Student: The target is a DUF6292 domain-containing protein from Amycolatopsis, or possibly one domain of it: MLTDPHSAAAKGLAQYLRLVARELGLDAAQGYYELDAPAGAYLDLQRRLAAFPTRNTALVWDEEHGWAVGVDSHSGLSLVVLSHLGERVLPPPEAVAAFVEAIFNGRWPGQARPSRLRRADAEDGLDAELAAYARVPVGHGRSEPVPA

The starting binder is an antibody Fv, its heavy chain (HC) and light chain (LC) each numbered sequentially: VH: EVQLQESGPSLVKPSQTLSLTCSVTGDSITKSYWSWIRKFPGNKLEYMGYIDYEGDRGYHPSLKSRISITRDTSKNQHYLQLSSVTTEDTATYYCANLEDFYWGEGTLVTVSA VL: DIVLTQSPATLSVTPGDSVSLSCRASQSVRILLHWYQQKSHESPRLLIKYADERESGIPSRFSGSGSGTDFTLSINSVETEDFGMYFCQQGLTLPTTFGGGTKLEIK

A model of the two together, with the target as the first chain:
């Protein structure tokens, strides 16, 4: 389902990511996503944590573990994940934004270690939930995340 | 193959200023932040402070009235100055990059009359 | 400042024994807890970064575990070269801080 870039679920994922970027005041074009199983996404947060002044801070997502925040290496070739949101793979965009803002305010919600919330091949309604996002308007002039 | 090397006097008299140099090879000091750490005779480590890629500094609160960390980007070096030293400042001094886990070899500085 | 408390202060063992060293943080450091070995007259040597990631070139008998506030360094079958000081360090917040150390010594 997500491996088809023209499916309602794939279009819904792109829209969902755009809505998350909007809640963060970010340009979704600075992020990208992949539809291979497991599907995943990456968004540059455009901000830095005090303990990592030379590292970009990123918001990442995958369909098995959900959202997490991490820091890139100086080279950009690796990611050190600092906190996993947990609970749901597809929380409301405002919940994702609240998670990110809490981290930048020195509060560390979520989990230190990942939890597998679902398998990529699960028949648990994720595709339908994503497809519903394909109908949510984002507003004029919004950028789309770039497929990898 | 990033290498860090501390240099400076091994003996300093009380009330003087301790001055050390960290020479960095294999990477530019403008691409990270660089720290000073000291190890006291009882094997206790103390983080002293850092200088970052823009030249901004952060110091341990217990040292902030006596410490200065500076750099010379043309020499790829950064420097530690600790004023008004006492015998309690006797320690092995290390420079380090704690983001990428590089440490210098350390230099023992003894403060004695 | 985040205080790191290492225990025990000293651990006396015979080569071949397996040991665990503890580091407890005063507040969560997530996974930003690193372990170093320091032998006499040497610089600290990184063993484990990010709680459980072994640094390249470190023997597989060293392993790390934990997250949040409670961390463990394990040495399976201690060798004579392993005796020395072990420190934990947190890298989540400035100022970065170190534990008081655990001395691993021959029985």
């Amino acid at each position: 389902m997500l491996t088809d870039p023209h499916s309602a679920a794939a279009k819904g994922l792109a829209q969902y990511l755009r809505l998350v970027a909007r809640e963060l005041g970010l340009d979704a074009a600075q992020g990208y996503y992949e539809l291979d199983a497991p599907a995943g996404a990456y968004l540059d947060l455009q901000r830095r944590l005090a303990a990592f002044p030379t590292r970009n801070t990123a918001l990442v997502w995958d369909e098995e573990h959900g959202w997490a925040v991490g820091v890139d290496s100086h080279s950009g070739l690796s990611l050190v994940v600092l906190s996993h949101l947990g609970e749901r793979v597809l929380p409301p965009p405002e919940a994702v934004a609240a998670f990110v803002e809490a981290i930048f305010n020195g509060r560390w919600p979520g989990q230190a270690r990942p939890s597998r919330l679902r398998r990529a091949d699960a028949e648990d309604g994720l595709d339908a939930e994503l497809a519903a996002y394909a109908r949510v308007p984002v507003g004029h002039g919004r950028s789309e995340p770039v497929p990898a | 193959e990033v290498q860090l090397q501390e240099s400076g006097p091994s003996l300093v008299k009380p009330s003087q200023t301790l001055s050390l140099t960290c020479s960095v090879t294999g990477d530019s000091i403008t691409k990270s932040y660089w720290s000073w750490i000291r190890k006291f005779p009882g094997n206790k480590l103390e983080y002293m402070g850092y200088i970052d890629y823009e030249g901004d500094r952060g110091y341990h609160p217990s040292l902030k009235s006596r410490i200065s960390i500076t750099r010379d980007t043309s020499k790829n070096q950064h420097y530690l100055q600790l004023s008004s030293v006492t015998t309690e400042d006797t320690a092995t001094y290390y420079c380090a990059n704690l983001e990428d886990f590089y440490w210098g070899e350390g230099t023992l500085v003894t403060v004695s009359a | 400042d985040i205080v790191l408390t290492q225990s025990p202060a000293t651990l006396s063992v015979t080569p071949g024994d397996s040991v665990s060293l503890s580091c407890r943080a005063s507040q969560s450091v997530r996974i930003l807890l690193h372990w170093y070995q320091q032998k006499s007259h040497e610089s600290p040597r990184l063993l484990i970064k990010y709680a459980d990631e072994r640094e390249s070139g470190i023997p597989s008998r060293f392993s790390g575990s934990g997250s949040g506030t409670d961390f463990t360094l394990s040495i399976n079958s201690v060798e004579t070269e392993d005796f020395g000081m072990y420190f934990c360090q947190q890298g989540l917040t400035l100022p970065t801080t170190f534990g008081g150390g655990t001395k691993l010594e021959i029985k």

Where is the site?

Tutor: It covers the target's strand from Val80 to Ser83 and its loops at Ala50 to Arg55 and Trp108 to Arg113. All structures and binding outcomes here are computed rather than measured, and may be mistaken.

Student: Trial 1 is LC Leu92Met. Would it be expected to raise or lower binding relative to the start?

Tutor: Lower it, most likely. LC Leu92, in CDR-L3, rests against target Trp108, and with methionine the complex has no reliable pose. A flexible chain may fit that ring less well than compact leucine. The start remains the working design, the one each trial builds on.

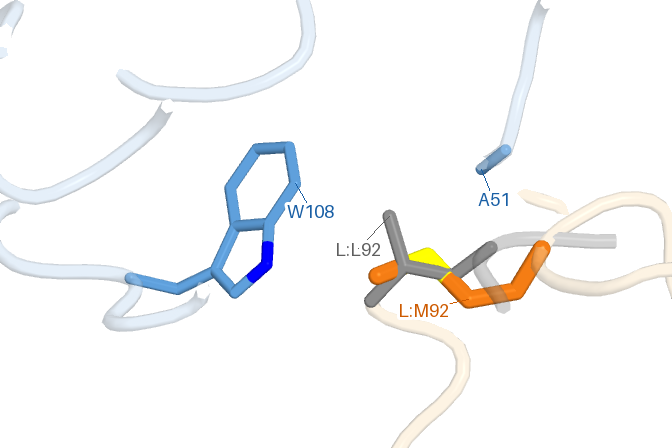
LC Leu92Met near target Ala51 and Trp108, with the old side chain gray, the new one orange and target residues blue. Here and below, any dashes link polar atoms that lie close in one sampled model; the discussion ignores those that don't recur across predictions.

Student: Trial 2 is LC Leu92Phe. True or false: it binds about as well as the working design?

Tutor: False; it is predicted to bind worse and is dropped. Phenylalanine could in principle stack on target Trp108, but no dependable arrangement emerges. Perhaps the ring is too bulky for leucine's place.

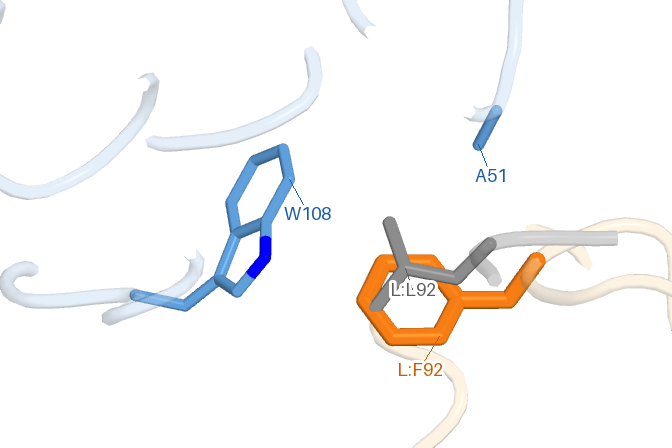
LC Leu92Phe with target Ala51 and Trp108.

Student: Does LC Arg30Gln, trial 3, make a weaker binder?

Tutor: No, a far stronger one by prediction, and it becomes the working design. In CDR-L1, arginine hydrogen-bonds to target Ser83 and the backbone of Leu82, Trp108, Gly110 and Gln111. Glutamine keeps the bonds to target Leu82 and Ser83 and the packing against Trp108 and Ala112, while LC Leu94 gains contact with target Ala51. Losing hydrogen bonds hardly explains the gain, but a shorter, neutral side chain may settle more easily near target Arg113.

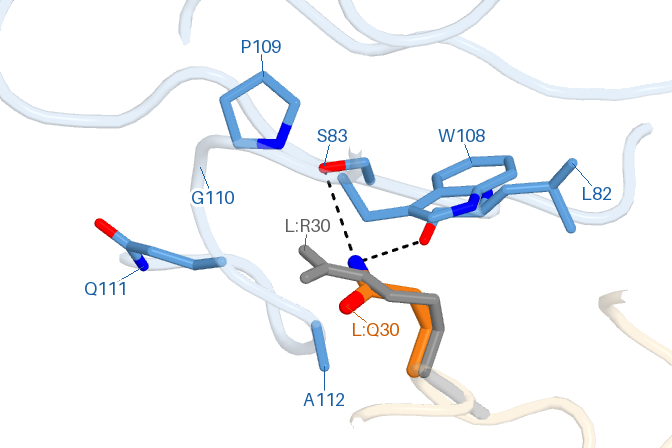
LC Arg30Gln with target Leu82, Ser83 and Trp108 through Ala112.

Student: Trial 4 pairs LC Gln30Ile with LC Leu32Met. Does that bring stronger binding?

Tutor: No, predicted binding weakens sharply, so neither is kept. Isoleucine cannot make glutamine's side-chain hydrogen bonds to the target strand, and methionine replaces a leucine nestled against target Phe52 and Leu82. The new pose is uncertain, and either substitution could be responsible.

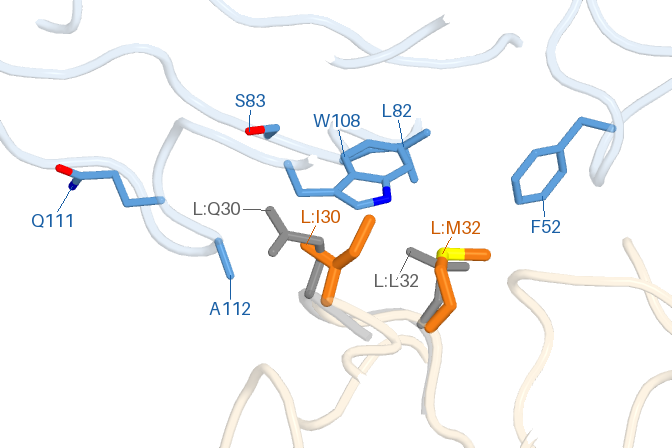
LC Gln30Ile and LC Leu32Met with target Phe52, Leu82, Ser83 and Trp108.

Student: Should LC Tyr50Val, trial 5, raise or lower binding?

Tutor: Lower it greatly, most likely, so tyrosine stays. Its ring, in CDR-L2, lies against target Val80, which valine only grazes. Being hydrophobic seems insufficient here without the reach.

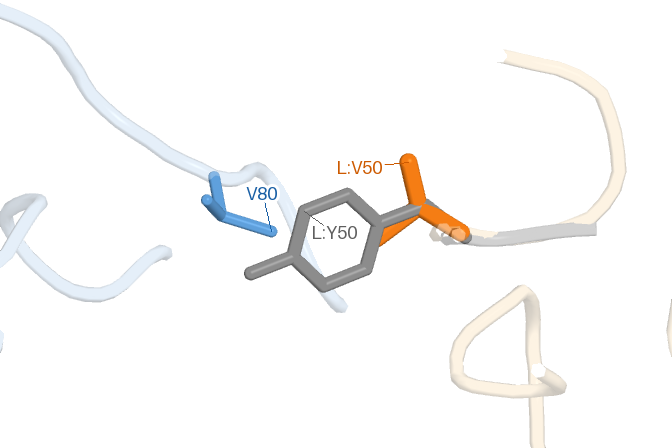
LC Tyr50Val with target Val80.

Student: Trial 6 combines HC Glu99Tyr and LC Ala51Glu. Is it true that binding stays about equal?

Tutor: No, it is computed to be far worse, and the pair is discarded. HC Glu99, in CDR-H3, hydrogen-bonds to target Thr54, while LC Ala51 brushes target Arg113. The variant cannot be placed with confidence. Trading a carboxylate for a large ring near target Arg55 may hurt, but so may crowding at LC position 51.

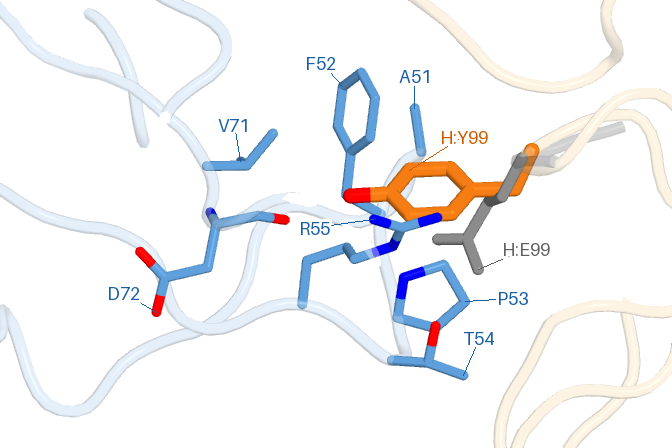
HC Glu99Tyr laid onto the earlier design's pose, with target Ala51 through Arg55.

Student: Does HC Tyr33Leu weaken the binder in trial 7?

Tutor: Yes, it is predicted to be weaker and is not kept. Both side chains, in CDR-H1, press against target Pro53, so the contacts don't explain the loss.

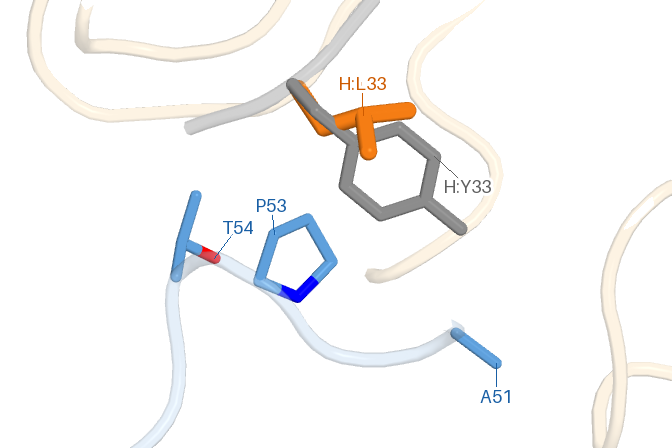
HC Tyr33Leu with target Ala51, Pro53 and Thr54.

Student: Trial 8 brings LC Ala51Trp and LC Leu92Tyr. Does stronger binding result?

Tutor: No, modelled binding falls steeply, and the working design stands. Large rings replace the alanine beside target Arg113 and the leucine on target Trp108, leaving the pose unresolved. That fits the earlier losses at LC position 92, though the new tryptophan could also contribute.

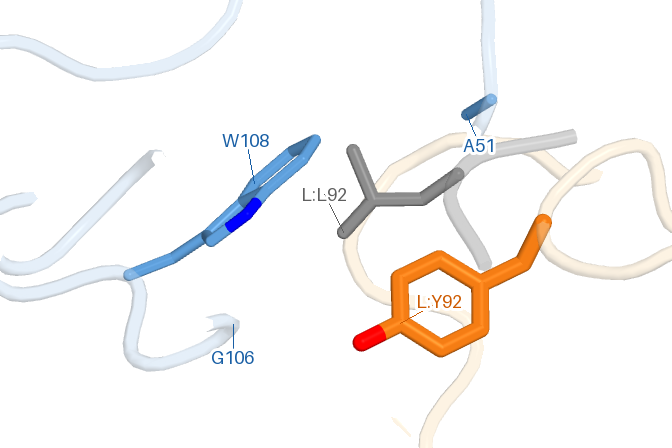
LC Leu92Tyr with target Ala51, Gly106 and Trp108.

Student: Which way would HC Asp52Ser with LC Tyr50Phe, trial 9, move binding?

Tutor: Far down, most likely, so both are dropped. HC Asp52 has no stable target contact, and phenylalanine retains the ring that meets target Val80, lacking only the hydroxyl. With no trustworthy pose, the contacts cannot explain the loss or assign it to either substitution.

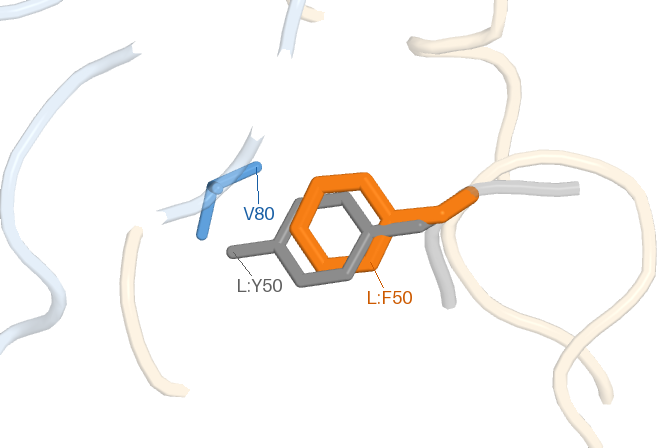
LC Tyr50Phe with target Val80.

Student: Trial 10 is HC Ser32Tyr plus LC Leu32Phe. True or false: it matches the working design?

Tutor: False; it is expected to bind far worse and is set aside. HC Ser32 skims target Thr54, and LC Leu32 fits against target Phe52 and Leu82. Either new ring might crowd the interface, though the variant's placement is uncertain.

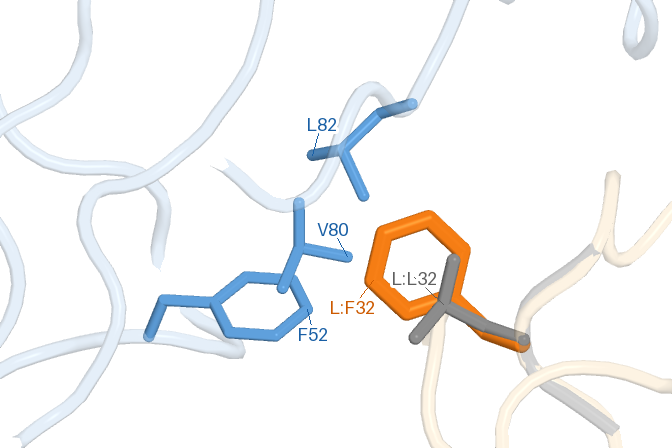
LC Leu32Phe laid onto the earlier design's pose, with target Phe52, Val80 and Leu82.

Student: Do HC Tyr33Gly and LC Gly91Glu, trial 11, make a weaker binder?

Tutor: Yes, much weaker in the prediction, and neither carries forward. One removes the ring on target Pro53; the other puts a charged side chain where glycine lightly meets target Ala51 and Phe52. Lost packing or a buried charge could be the cost, but there is no reliable structure to decide.

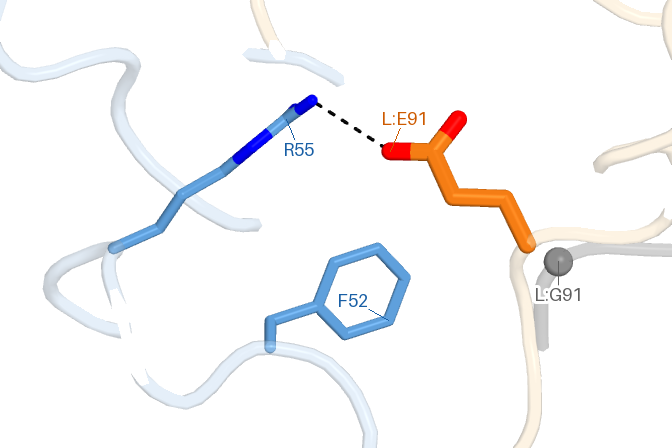
LC Gly91Glu with target Phe52 and Arg55.

Student: Do HC Tyr33Ser and HC Asp52Tyr, trial 12, strengthen binding?

Tutor: Yes, stronger binding is predicted, and this becomes the working design. HC Ser33 only grazes target Pro53 and Thr54, but HC Tyr52, in CDR-H2, covers both, where aspartate has no lasting contact. HC Glu99 adds packing against target Thr54 and a hydrogen bond from its own backbone to target Arg55, while HC Tyr53 leaves target Pro53. The new ring seems to take over the old one's job, though neither substitution is tested alone.

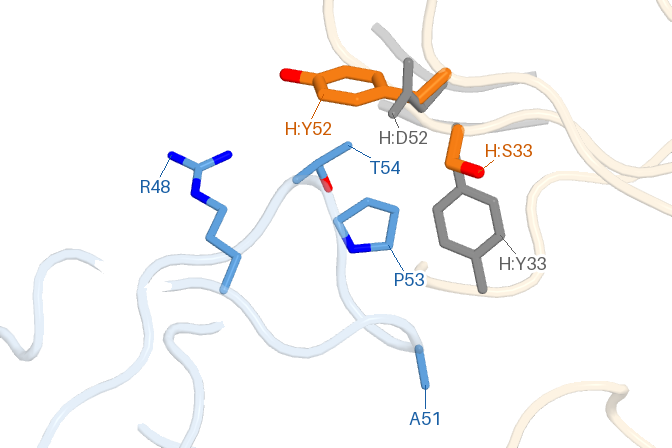
HC Tyr33Ser and HC Asp52Tyr with target Arg48, Ala51, Pro53 and Thr54.

Student: Would HC Glu54Asp, trial 13, raise or lower binding?

Tutor: Neither; it is expected to leave binding about the same, so glutamate stays. Neither acid steadily touches the target. Nearby, HC Tyr52 exchanges packing against target Thr54 for a hydrogen bond to the target's Ala50 backbone, and HC Tyr53 meets target Pro53 and Thr54, apparently without net benefit.

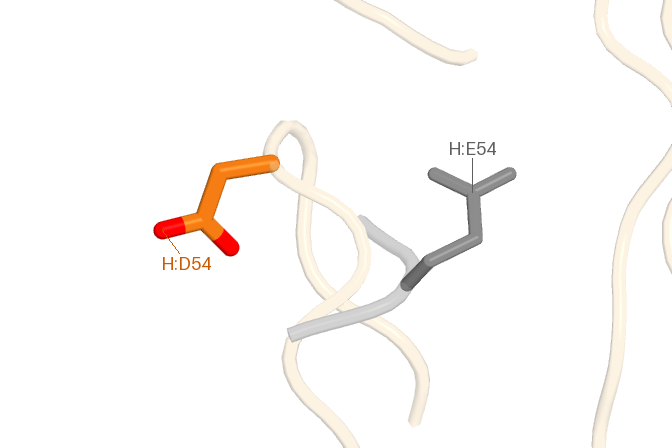
HC Glu54Asp, with the old binder laid onto the new pose and no target residue close enough to draw.

Student: Trial 14 is HC Ser33Gln with HC Tyr52Asn. True or false: binding is about equal?

Tutor: False; the variant is predicted to bind worse and is dropped. HC Gln33 and HC Tyr53 reach target Pro53, and HC Glu99 gains packing against target Phe52 and Pro53. However, HC Asn52 loses the tyrosine's contacts, and HC Glu99 loses its backbone bond to target Arg55. Those losses presumably outweigh the gains.

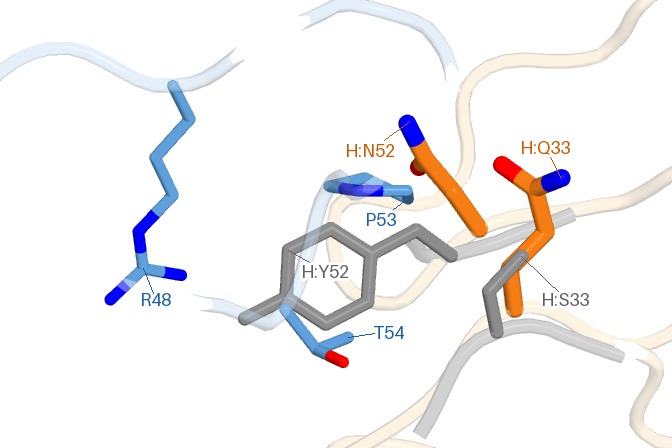
HC Ser33Gln and HC Tyr52Asn with target Arg48, Pro53 and Thr54.

Student: Do HC Tyr53Pro and LC Leu32Val, trial 15, make a weaker binder?

Tutor: No, a stronger one as modelled, and both enter the working design. HC Pro53 sits against target Thr54, whereas the tyrosine has no steady partner. LC Val32 keeps target Phe52 but gives up Leu82. HC Tyr52 trades its contact with target Thr54 for a bond to the target's Ala50 backbone, and HC Glu99 adds packing against target Phe52 and Pro53. The smaller side chains may let this target loop seat more closely, but their effects cannot be separated.

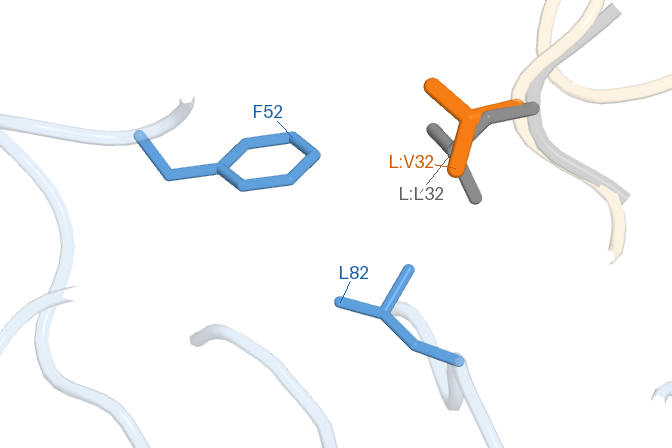
LC Leu32Val with target Phe52 and Leu82.

Student: Which design is best overall?

Tutor: That one, predicted to bind far better than the start. It carries HC Tyr33Ser, Asp52Tyr and Tyr53Pro, with LC Arg30Gln and Leu32Val: VH: EVQLQESGPSLVKPSQTLSLTCSVTGDSITKSSWSWIRKFPGNKLEYMGYIYPEGDRGYHPSLKSRISITRDTSKNQHYLQLSSVTTEDTATYYCANLEDFYWGEGTLVTVSA VL: DIVLTQSPATLSVTPGDSVSLSCRASQSVQIVLHWYQQKSHESPRLLIKYADERESGIPSRFSGSGSGTDFTLSINSVETEDFGMYFCQQGLTLPTTFGGGTKLEIK

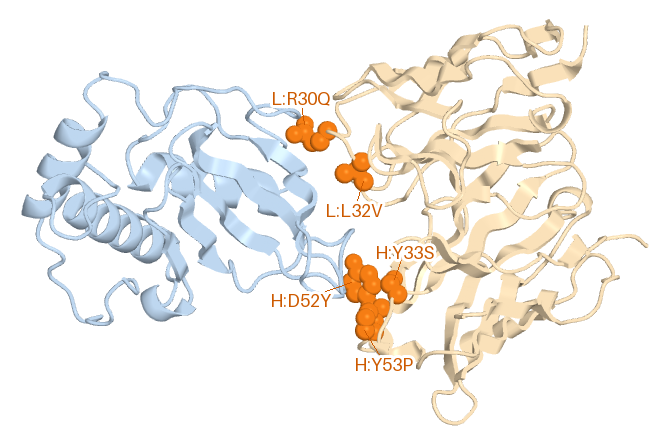
The whole final complex, with the target pale blue, the binder pale orange and side chains that differ from the start as orange spheres.

Student: So what does this target want from a binder?

Tutor: Along the target's Ala50 to Arg55 loop, the predictions favor HC Tyr52, paired with a small HC Ser33, to cover target Pro53, and a compact HC Pro53 against target Thr54. The acids HC Glu99 and HC Asp100 form salt bridges with target Arg55, while LC Val32 and LC Leu94 supply aliphatic packing.

Along the strand and the other loop, they favor neutral, hydrogen-bonding LC Gln30 at target Leu82, the reach of LC Tyr50 at target Val80, and LC Leu92 on target Trp108. LC Ile31 and acidic LC Asp52 hold target Arg113 with help from the framework, though no trial varies them.

They disfavor arginine at LC 30, valine at LC 50, methionine or phenylalanine at LC 92, and leucine in place of HC Tyr33. Added bulk at LC 32, 51 or 91 also looks risky, but that evidence comes only from paired substitutions.